# Single-residue edits to a nanobody directed at a Paenibacillus phosphoglycerate mutase

The target was the 2,3-bisphosphoglycerate-dependent phosphoglycerate mutase of Paenibacillus, a glycolytic enzyme.

Target sequence: MFCLGMDAVRSDIILKQNTEGKRVRECALSPNPQQDSEPNDAKEDLQWDMELVLVRHGTTSWNKERRYLGHADLSLLSGAEQELKPLREKLQGQSFAQIYCSDLMRCRQTLQIILPESALTTERSLSAMPPMMEPRLRELHFGEWDGKTYDMLKDVALYRAWIDEPQRITPPGGESWVHFVNRLREFLDSLFAWRIALKVQPIESNAAPPSVLVVTHGGVIRQLVCMLIPGHDFWSLNPKPGEAIRLQLRLAGLHNCIAKLLFH

The site was formed mainly by helices and loops, with aromatic side chains lying among charged and polar ones. The binder was a 119-residue nanobody (VHH).

Starting design: EVQLLESGGGLVQPGGSLRLSCAASGRTKSLFNLAWFRQAPGKERELVSEIDAGAFTNYADSVKGRFTISRDNSKNTLYLQMNSLKPEDTAVYYCNAAKFFGVVRIEYWGQGTLVTVSS

A model of the two together, with the target as the first chain:
């Protein structure tokens, strides 16, 4: 199992996926030995510290060609604005206390489409922070597998081992799973520290929990969800362009949380 | 690795019925999509039917109404009930399972089971 980070915290939603052309998300409870609650709000006193909104970048040419895409710095396809318009409309009017974006071009272009500059400079109650470019949010570095299809790799013994146990196998010239997880943990630690520091500053009473936008990649979203919801299966989530995956987080110190995955 | 083992093939008369099974073993919890493919002599392998984790099913037009796919997750087993069999259904039938990394379909294949429909 690849989800090693947030072992002290759990909340479970099982994400259901259809065939490749009909991705469907469905929330369900999964077991967690930490006794943290599922995403159900049956615990009436649960107060959330923040909302985390995870967005996968729009479609690139290598996505259309069914190729692994890691650190190669491809741009979005020309249809990206139309593809991402429904997400832009869903985000219209929402304020974000922090905006993080992978520094790869496809994520930067996605951010520009879903949050036009006019929306980024408007803030009613809190000063808007400029988007932060965050290299720790890059996709897994696939090394020599970057740009390869399944058919090109399917008979490579190292690749067969990787799909079974990615935590034990490093793509040649690429990034170990341990390094991938560690940089994402560092990002989450920074995010939690920011939220805790915000609690000690004067703010208006009854303010809604801050929302944080993260524009990143499919593998990153899958791994972040695994780290925030113990027992969540890495392979059960497959984020699509134009979807926002939302979590509510209740922090339990600098490194732990209770998380609820919101299905929309 | 996931291992897939087909069974239930054989010789059957036109109009007859046959039930194929595919037992999955190994790291099966990550499998999302299960499917039957077939390959007749001299032809390309083609999709017969598929079923996902949510029980959504899809059938090739040539088998629609005659074949029924189902899965039993407690036994990690995929089934294909084949009714009203025709000589054109003669093929090696393969079990297929898949999981996904983004747009990349990672798949596993069984070794196949022969179905012969002869008059």
């Amino acid at each position: 199992m690849f989800c090693l980070g947030m072992d002290a915290v759990r909340s479970d939603i099982i994400l259901k996926q259809n065939t490749e052309g009909k991705r469907v998300r469905e929330c369900a409870l999964s077991p967690n030995p930490q006794q943290d609650s599922e995403p159900n709000d049956a615990k009436e006193d649960l107060q959330w510290d923040m909302e985390l909104v995870l967005v996968r970048h729009g479609t690139t040419s290598w996505n259309k060609e069914r190729r692994y895409l890691g650190h190669a710095d491809l741009s979005l396809l020309s249809g990206a604005e139309q593809e991402l318009k429904p997400l832009r409309e869903k985000l219209q009017g929402q304020s974000f206390a922090q905006i993080y974006c992978s520094d790869l071009m496809r994520c930067r272009q996605t951010l520009q489409i879903i949050l036009p500059e006019s929306a980024l400079t408007t803030e009613r109650s809190l000063s808007a922070m400029p988007p932060m470019m965050e290299p720790r949010l890059r996709e897994l570095h696939f090394g020599e597998w970057d740009g390869k299809t399944y058919d090109m790799l399917k008979d490579v013994a190292l690749y067969r081992a990787w799909i079974d146990e990615p935590q034990r196998i490093t793509p040649p010239g690429g990034e170990s799973w341990v390094h991938f997880v560690n940089r994402l943990r560092e990002f989450l630690d920074s995010l939690f520290a920011w939220r805790i520091a915000l609690k000690v500053q004067p703010i208006e009473s009854n303010a809604a929990p801050p929302s944080v936008l993260v524009v990143t990649h499919g593998g990153v979203i899958r791994q972040l969800v695994c780290m925030l919801i113990p027992g969540h299966d890495f392979w059960s989530l497959n984020p699509k362009p134009g979807e926002a995956i939302r979590l509510q987080l209740r922090l339990a110190g600098l490194h732990n949380c209770i998380a609820k995955l919101l299905f929309h | 690795e996931v291992q897939l083992l087909e069974s239930g093939g054989g010789l059957v008369q036109p109009g007859g019925s046959l039930r194929l099974s595919c037992a999955a073993s190994g790291r099966t919890k990550s499998l999302f999509n299960l499917a039957w493919f077939r390959q007749a002599p001299g032809k390309e392998r083609e999709l017969v039917s598929e079923i996902d984790a949510g029980a959504f099913t899809n059938y090739a037009d040539s088998v629609k109404g005659r074949f029924t796919i189902s899965r039993d997750n407690s036994k990690n087993t995929l089934y294909l009930q084949m009714n009203s069999l025709k000589p054109e259904d003669t093929a090696v039938y393969y079990c297929n399972a898949a999981k996904f990394f983004g747009v990349v379909r990672i798949e596993y294949w069984g070794q196949g089971t022969l179905v012969t429909v002869s008059s």

Residues are numbered sequentially along each chain, not by an antibody scheme. All structures and outcomes below are computed predictions, unverified by experiment.

In the starting design, CDR3 supplied most of the interface, from K99 to E107. CDR1 residues R27 and S30 and framework residue E1 added contacts around target D164, E165 and W235. Each step made one edit to the running best.

## Step 1: G102D

With G102D in place, the target was predicted to be engaged better than by the starting design. The CDR3 glycine had offered only a backbone hydrogen bond to target N238. Aspartate formed a salt bridge with target R56, and binder F101 gained contact with target W177. Pairing a carboxylate with the arginine probably explained the gain, and the edit was carried forward.

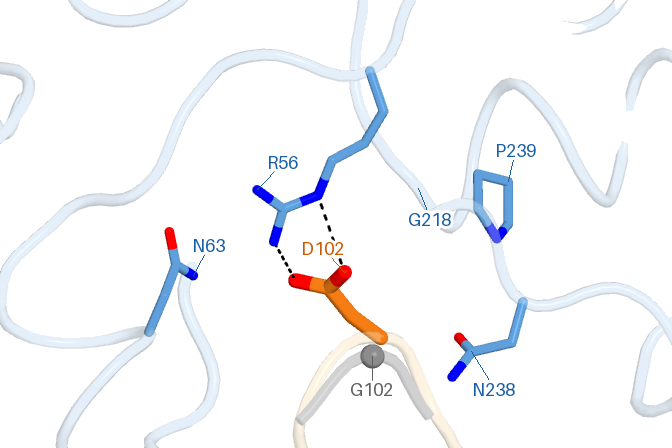
G102D near target R56, N63 and N238, with the old residue in gray, the new side chain in orange and target residues in blue. The close-ups each come from a single predicted structure, whose polar contacts are dashed; a bond that most other predictions lack is treated as absent in the text.

## Step 2: R105F

The modelled interface after R105F was far less stable. The CDR3 arginine had only grazed target Y150, yet the phenylalanine variant could not be placed reliably on the target. So slight a contact did not explain the loss, and R105 was retained.

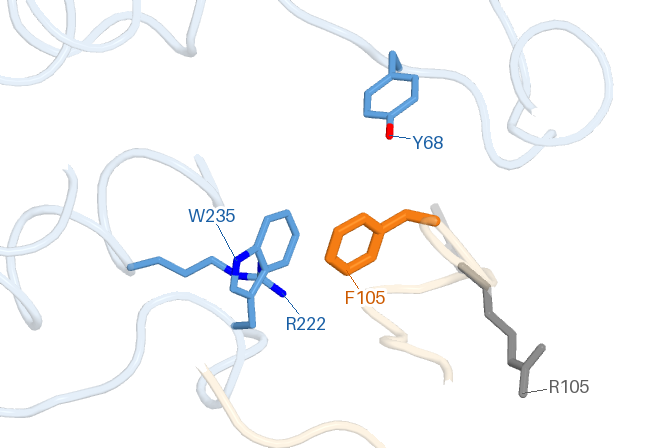
R105F laid onto the earlier design's pose, with target Y68, R222 and W235.

## Step 3: D102N

According to the prediction, D102N made the binder worse at holding the target. The neutral amide hydrogen-bonded to target E139 in place of the salt bridge to R56, and the pose shifted. Binder K99 gained packing against target I163, but binder E107 lost its packing against Y150, and binder Y108 lost contact with I163 and D164. As the two side chains are similar in size, the charge appeared to matter. D102 stayed.

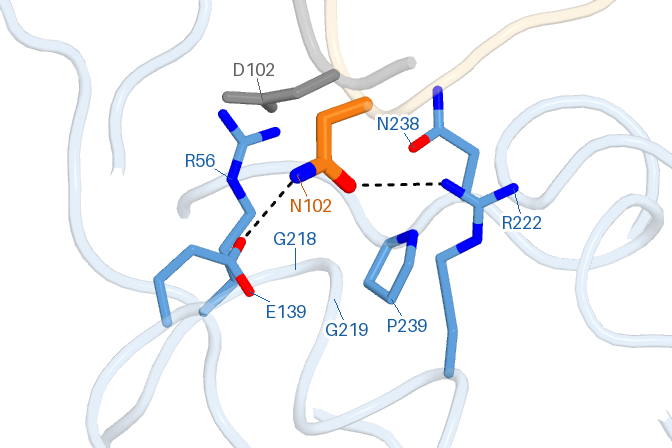
D102N with target R56, E139, R222 and N238.

## Step 4: F101L

With F101L in place, predicted engagement was far worse than for the running best. The CDR3 phenylalanine had sat in a largely aromatic pocket of target Y68, F142, W162, W177, G219, F234 and W235. The leucine variant had no dependable binding pose, perhaps because a smaller, branched side chain could not replace the ring's broad face. The edit was discarded.

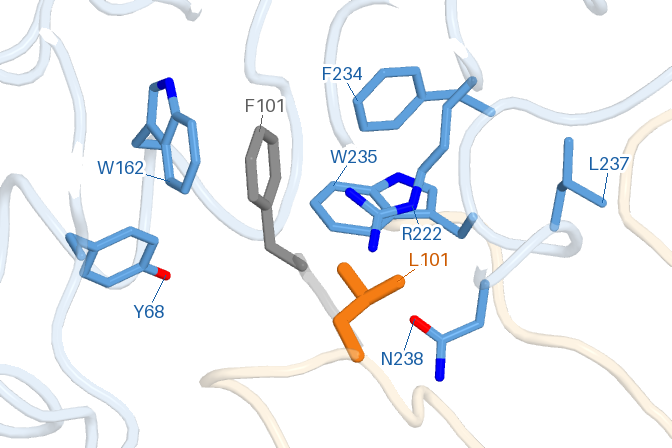
F101L with target Y68, W162, F234 and W235.

## Step 5: L31Y

The interface after L31Y was plausibly more stable, as modelled. Leucine at this CDR1 position had only brushed target D233, whereas tyrosine lay against D233, W235 and S236. A long ring with a polar tip probably suited this mixed aromatic and polar patch. G102D/L31Y became the running best.

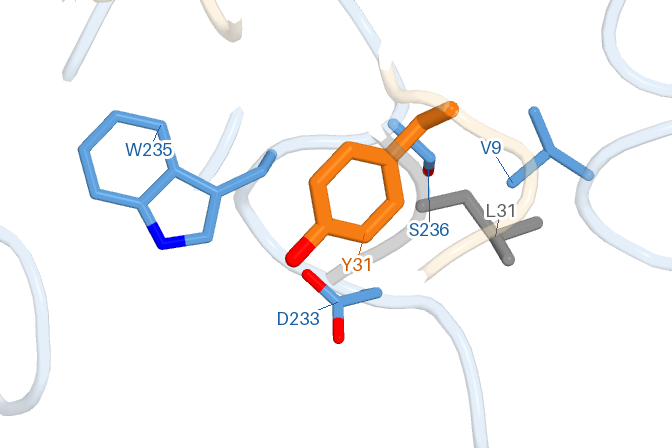
L31Y with target D233, W235 and S236.

## Step 6: A53S

According to the prediction, A53S left the binder about as good at holding the target. Neither alanine nor serine at this CDR2 position made lasting contact with the target, so the added hydroxyl had no evident partner there. A53 was kept.

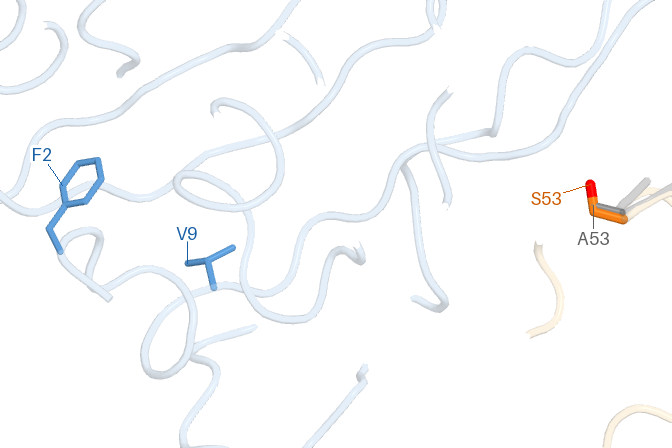
A53S with target F2 and V9.

## Step 7: I106F

With I106F in place, the target was expected to be engaged far worse than by the running best. The CDR3 isoleucine had fitted against target Y150, I163 and W235. Phenylalanine kept these and also reached Y68, Y159 and W162. However, backbone hydrogen bonds from binder E1 to target D164 and from binder E107 to target R160 disappeared, as did the packing of binder Y108 against I163. The bulkier ring may have displaced its neighbours, and the edit was dropped.

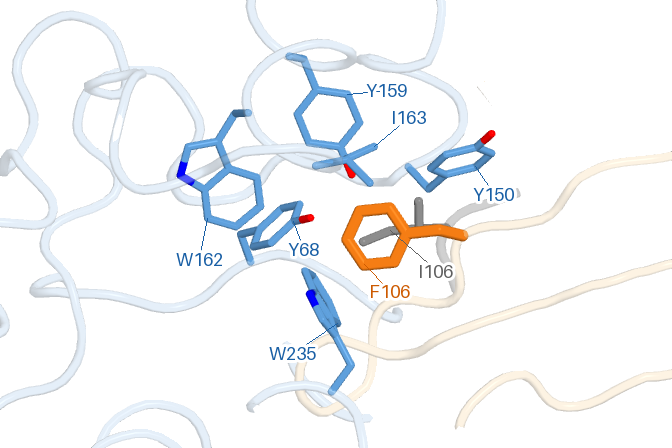
I106F with target Y68, Y150, Y159, W162, I163 and W235.

## Step 8: K99P

The computed interface after K99P was far less stable, and no reliable pose emerged. The CDR3 lysine had hydrogen-bonded to the backbone of target I163 and rested against W235. Proline cannot donate that bond and restricts the backbone, either of which could have unsettled the loop. K99 remained.

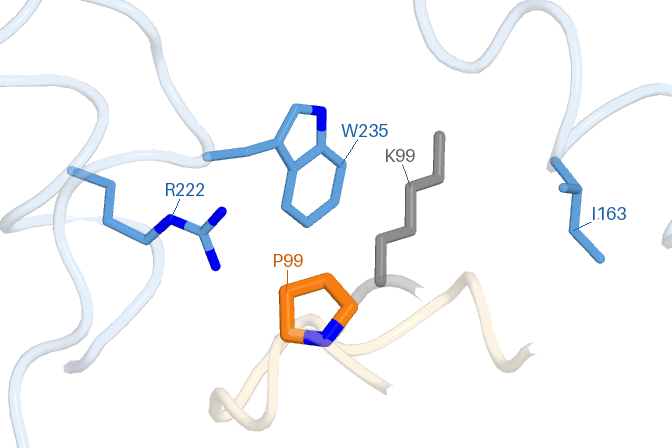
K99P with target I163, R222 and W235.

## Step 9: Y31I

According to the prediction, Y31I weakened the binder's hold on the target. Tyrosine had covered target D233, W235 and S236, while isoleucine made no persistent contact. Like the original leucine, it seemed too short to span the patch, and Y31 was kept.

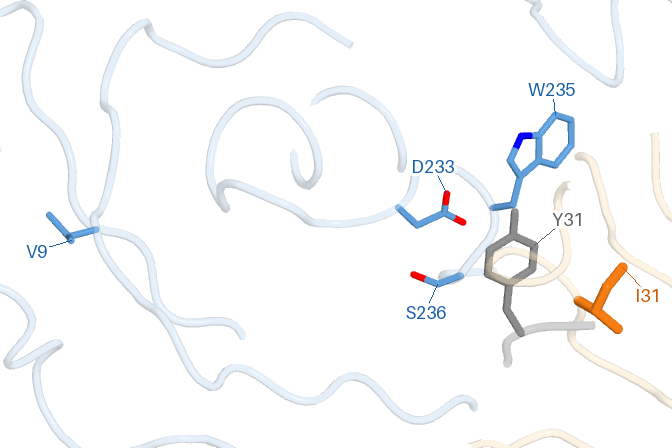
Y31I with target D233, W235 and S236.

## Step 10: F100N

With F100N in place, predicted engagement was worse than for the running best. Both residues made the same backbone hydrogen bond from CDR3 to target R222, so the contacts did not account for the difference. F100 was retained.

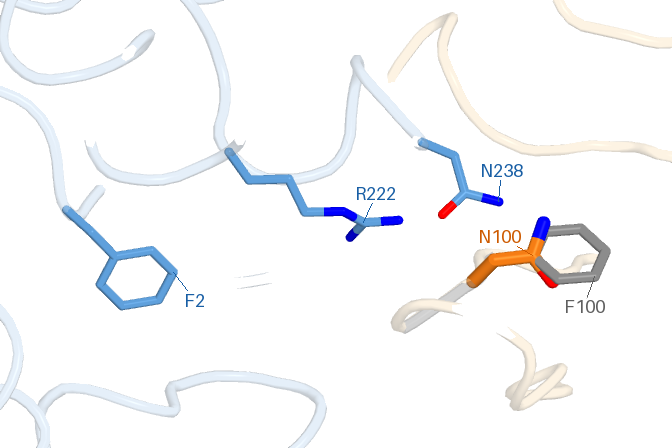
F100N with target F2, R222 and N238.

## Step 11: Y31R

The interface after Y31R was far less stable in the model. Arginine still touched target W235 but gave up D233 and S236, forming no salt bridge with the aspartate. Binder D102 and E107 lost their backbone hydrogen bonds to target N238 and R160, respectively, and binder Y108 came away from I163. Length alone apparently could not substitute for the tyrosine ring, so the edit was rejected.

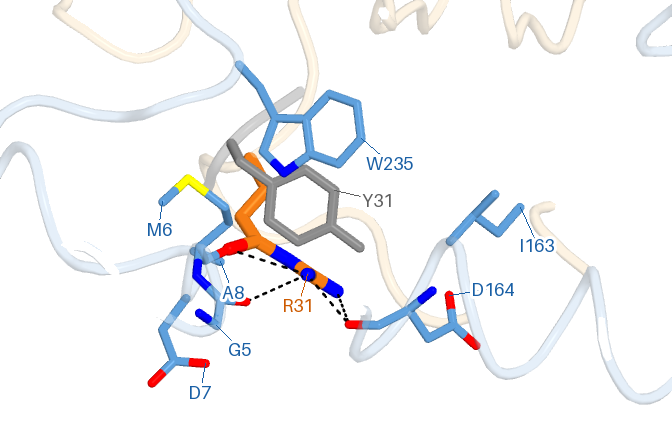
Y31R, with the old binder laid onto the new pose, alongside target I163, D164 and W235.

## Step 12: F101N

According to the prediction, F101N made the binder far worse at holding the target. In the running best, the ring contacted target Y68, E139, F142, W162, G219, F234 and W235. With asparagine, the complex could not be modelled with confidence. Together with F101L, this suggested that the pocket called for a large aromatic group. F101 stayed.

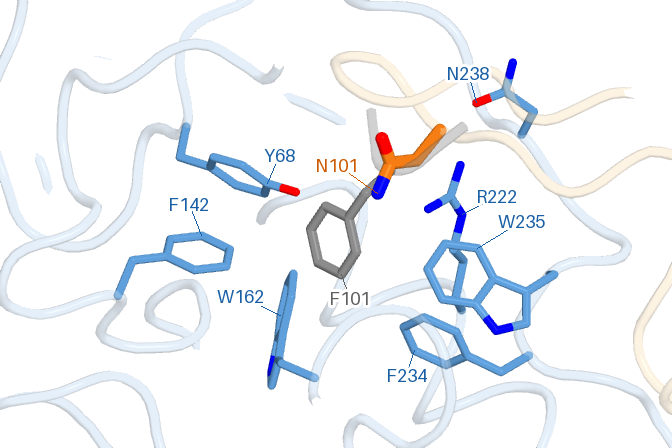
F101N with target Y68, F142, W162, F234 and W235.

## Step 13: V104I

With V104I in place, the target was predicted to be engaged about as well as by the running best. The CDR3 valine had contacted target Y68 and Y150. Isoleucine kept Y68 but exchanged Y150 for R66 and R67, while binder D102 gained a hydrogen bond to target N63. These changes seemed to balance, and the edit was not carried forward.

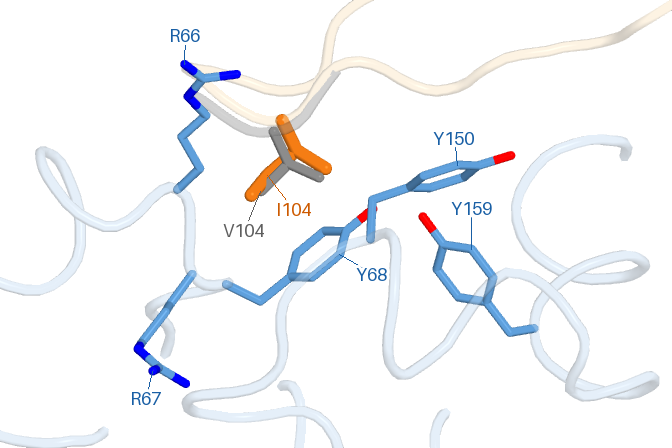
V104I with target R66, R67, Y68 and Y150.

## Step 14: Y108R

The modelled interface after Y108R was plausibly less stable. The CDR3 tyrosine had leaned on target I163 and hydrogen-bonded to D164. Arginine made neither contact and brought a positive charge close to target R160, which lost its hydrogen bond with the backbone of binder E107. Repulsion probably compounded the lost packing, and Y108 was kept.

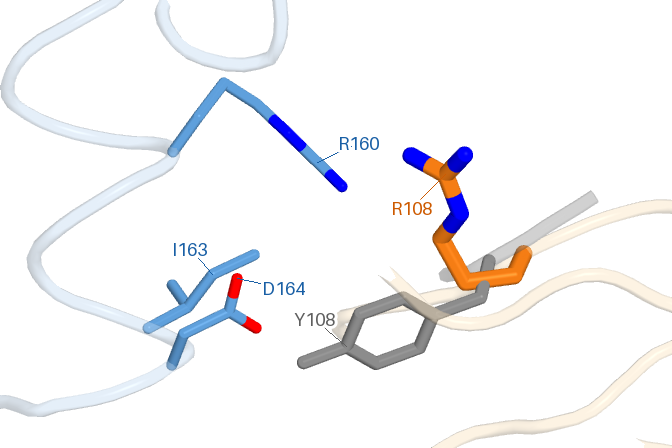
Y108R with target R160, I163 and D164.

## Step 15: D102L

According to the prediction, D102L left the binder far less able to hold the target, with no credible pose. Aspartate had provided the salt bridge to target R56 and a backbone hydrogen bond to N238. Leucine could not pair with the arginine and probably fitted these polar surroundings poorly. D102 remained.

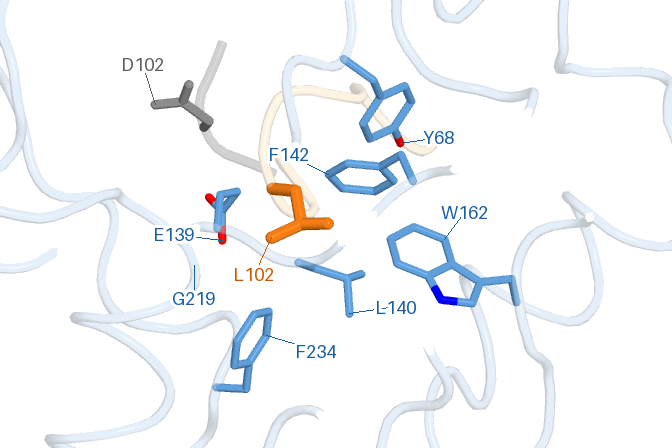
D102L laid onto the earlier design's pose, with target Y68, E139, F142 and W162.

## Step 16: R105W

With R105W in place, computed engagement was far worse than for the running best, and the binder's position on the target became uncertain. Arginine had made only glancing contact with target R66 and Y150, which again did not explain the result. Both aromatic replacements may have disturbed the shape of CDR3. The edit was discarded.

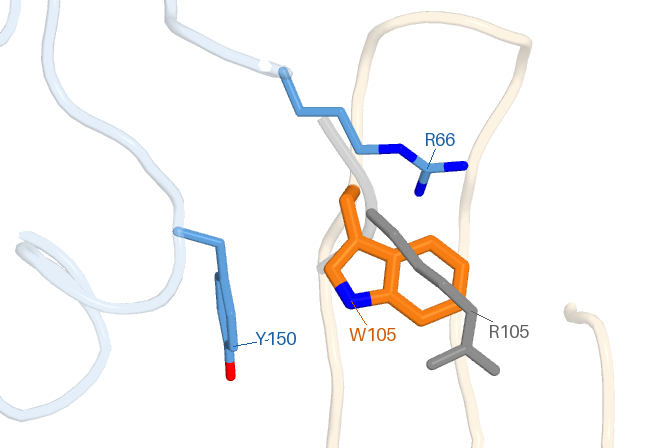
R105W laid onto the earlier design's pose, with target R66 and Y150.

## Final design: G102D/L31Y

The best design overall carried G102D/L31Y. Its interface was modelled with confidence, and it was predicted to engage the target far better than the starting design.

Final sequence: EVQLLESGGGLVQPGGSLRLSCAASGRTKSYFNLAWFRQAPGKERELVSEIDAGAFTNYADSVKGRFTISRDNSKNTLYLQMNSLKPEDTAVYYCNAAKFFDVVRIEYWGQGTLVTVSS

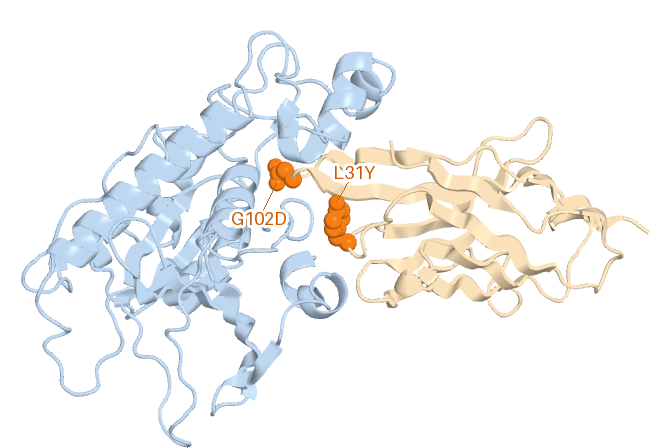
The whole final complex, with the target in pale blue, the binder in pale orange and the G102D/L31Y side chains as orange spheres.

## What the target wants from a binder

The predictions favored an interface carried by CDR3. Its core was phenylalanine at binder position 101, in the aromatic target pocket, beside a negatively charged aspartate at 102 that paired with target R56. Around these, they favored lysine at 99 for the backbone of target I163, a compact hydrophobic isoleucine at 106, and tyrosine at 108 against target I163 and D164. In CDR1, tyrosine at 31 best covered target D233, W235 and S236.

Binder F100 and R105 were also preferred, for reasons their contacts did not reveal. Position 104 tolerated valine or isoleucine, and position 53 alanine or serine.

The predictions argued against smaller non-aromatic residues at binder position 101, uncharged residues at 102, proline at 99, aromatic rings at 105 or 106, and arginine at 31 or 108.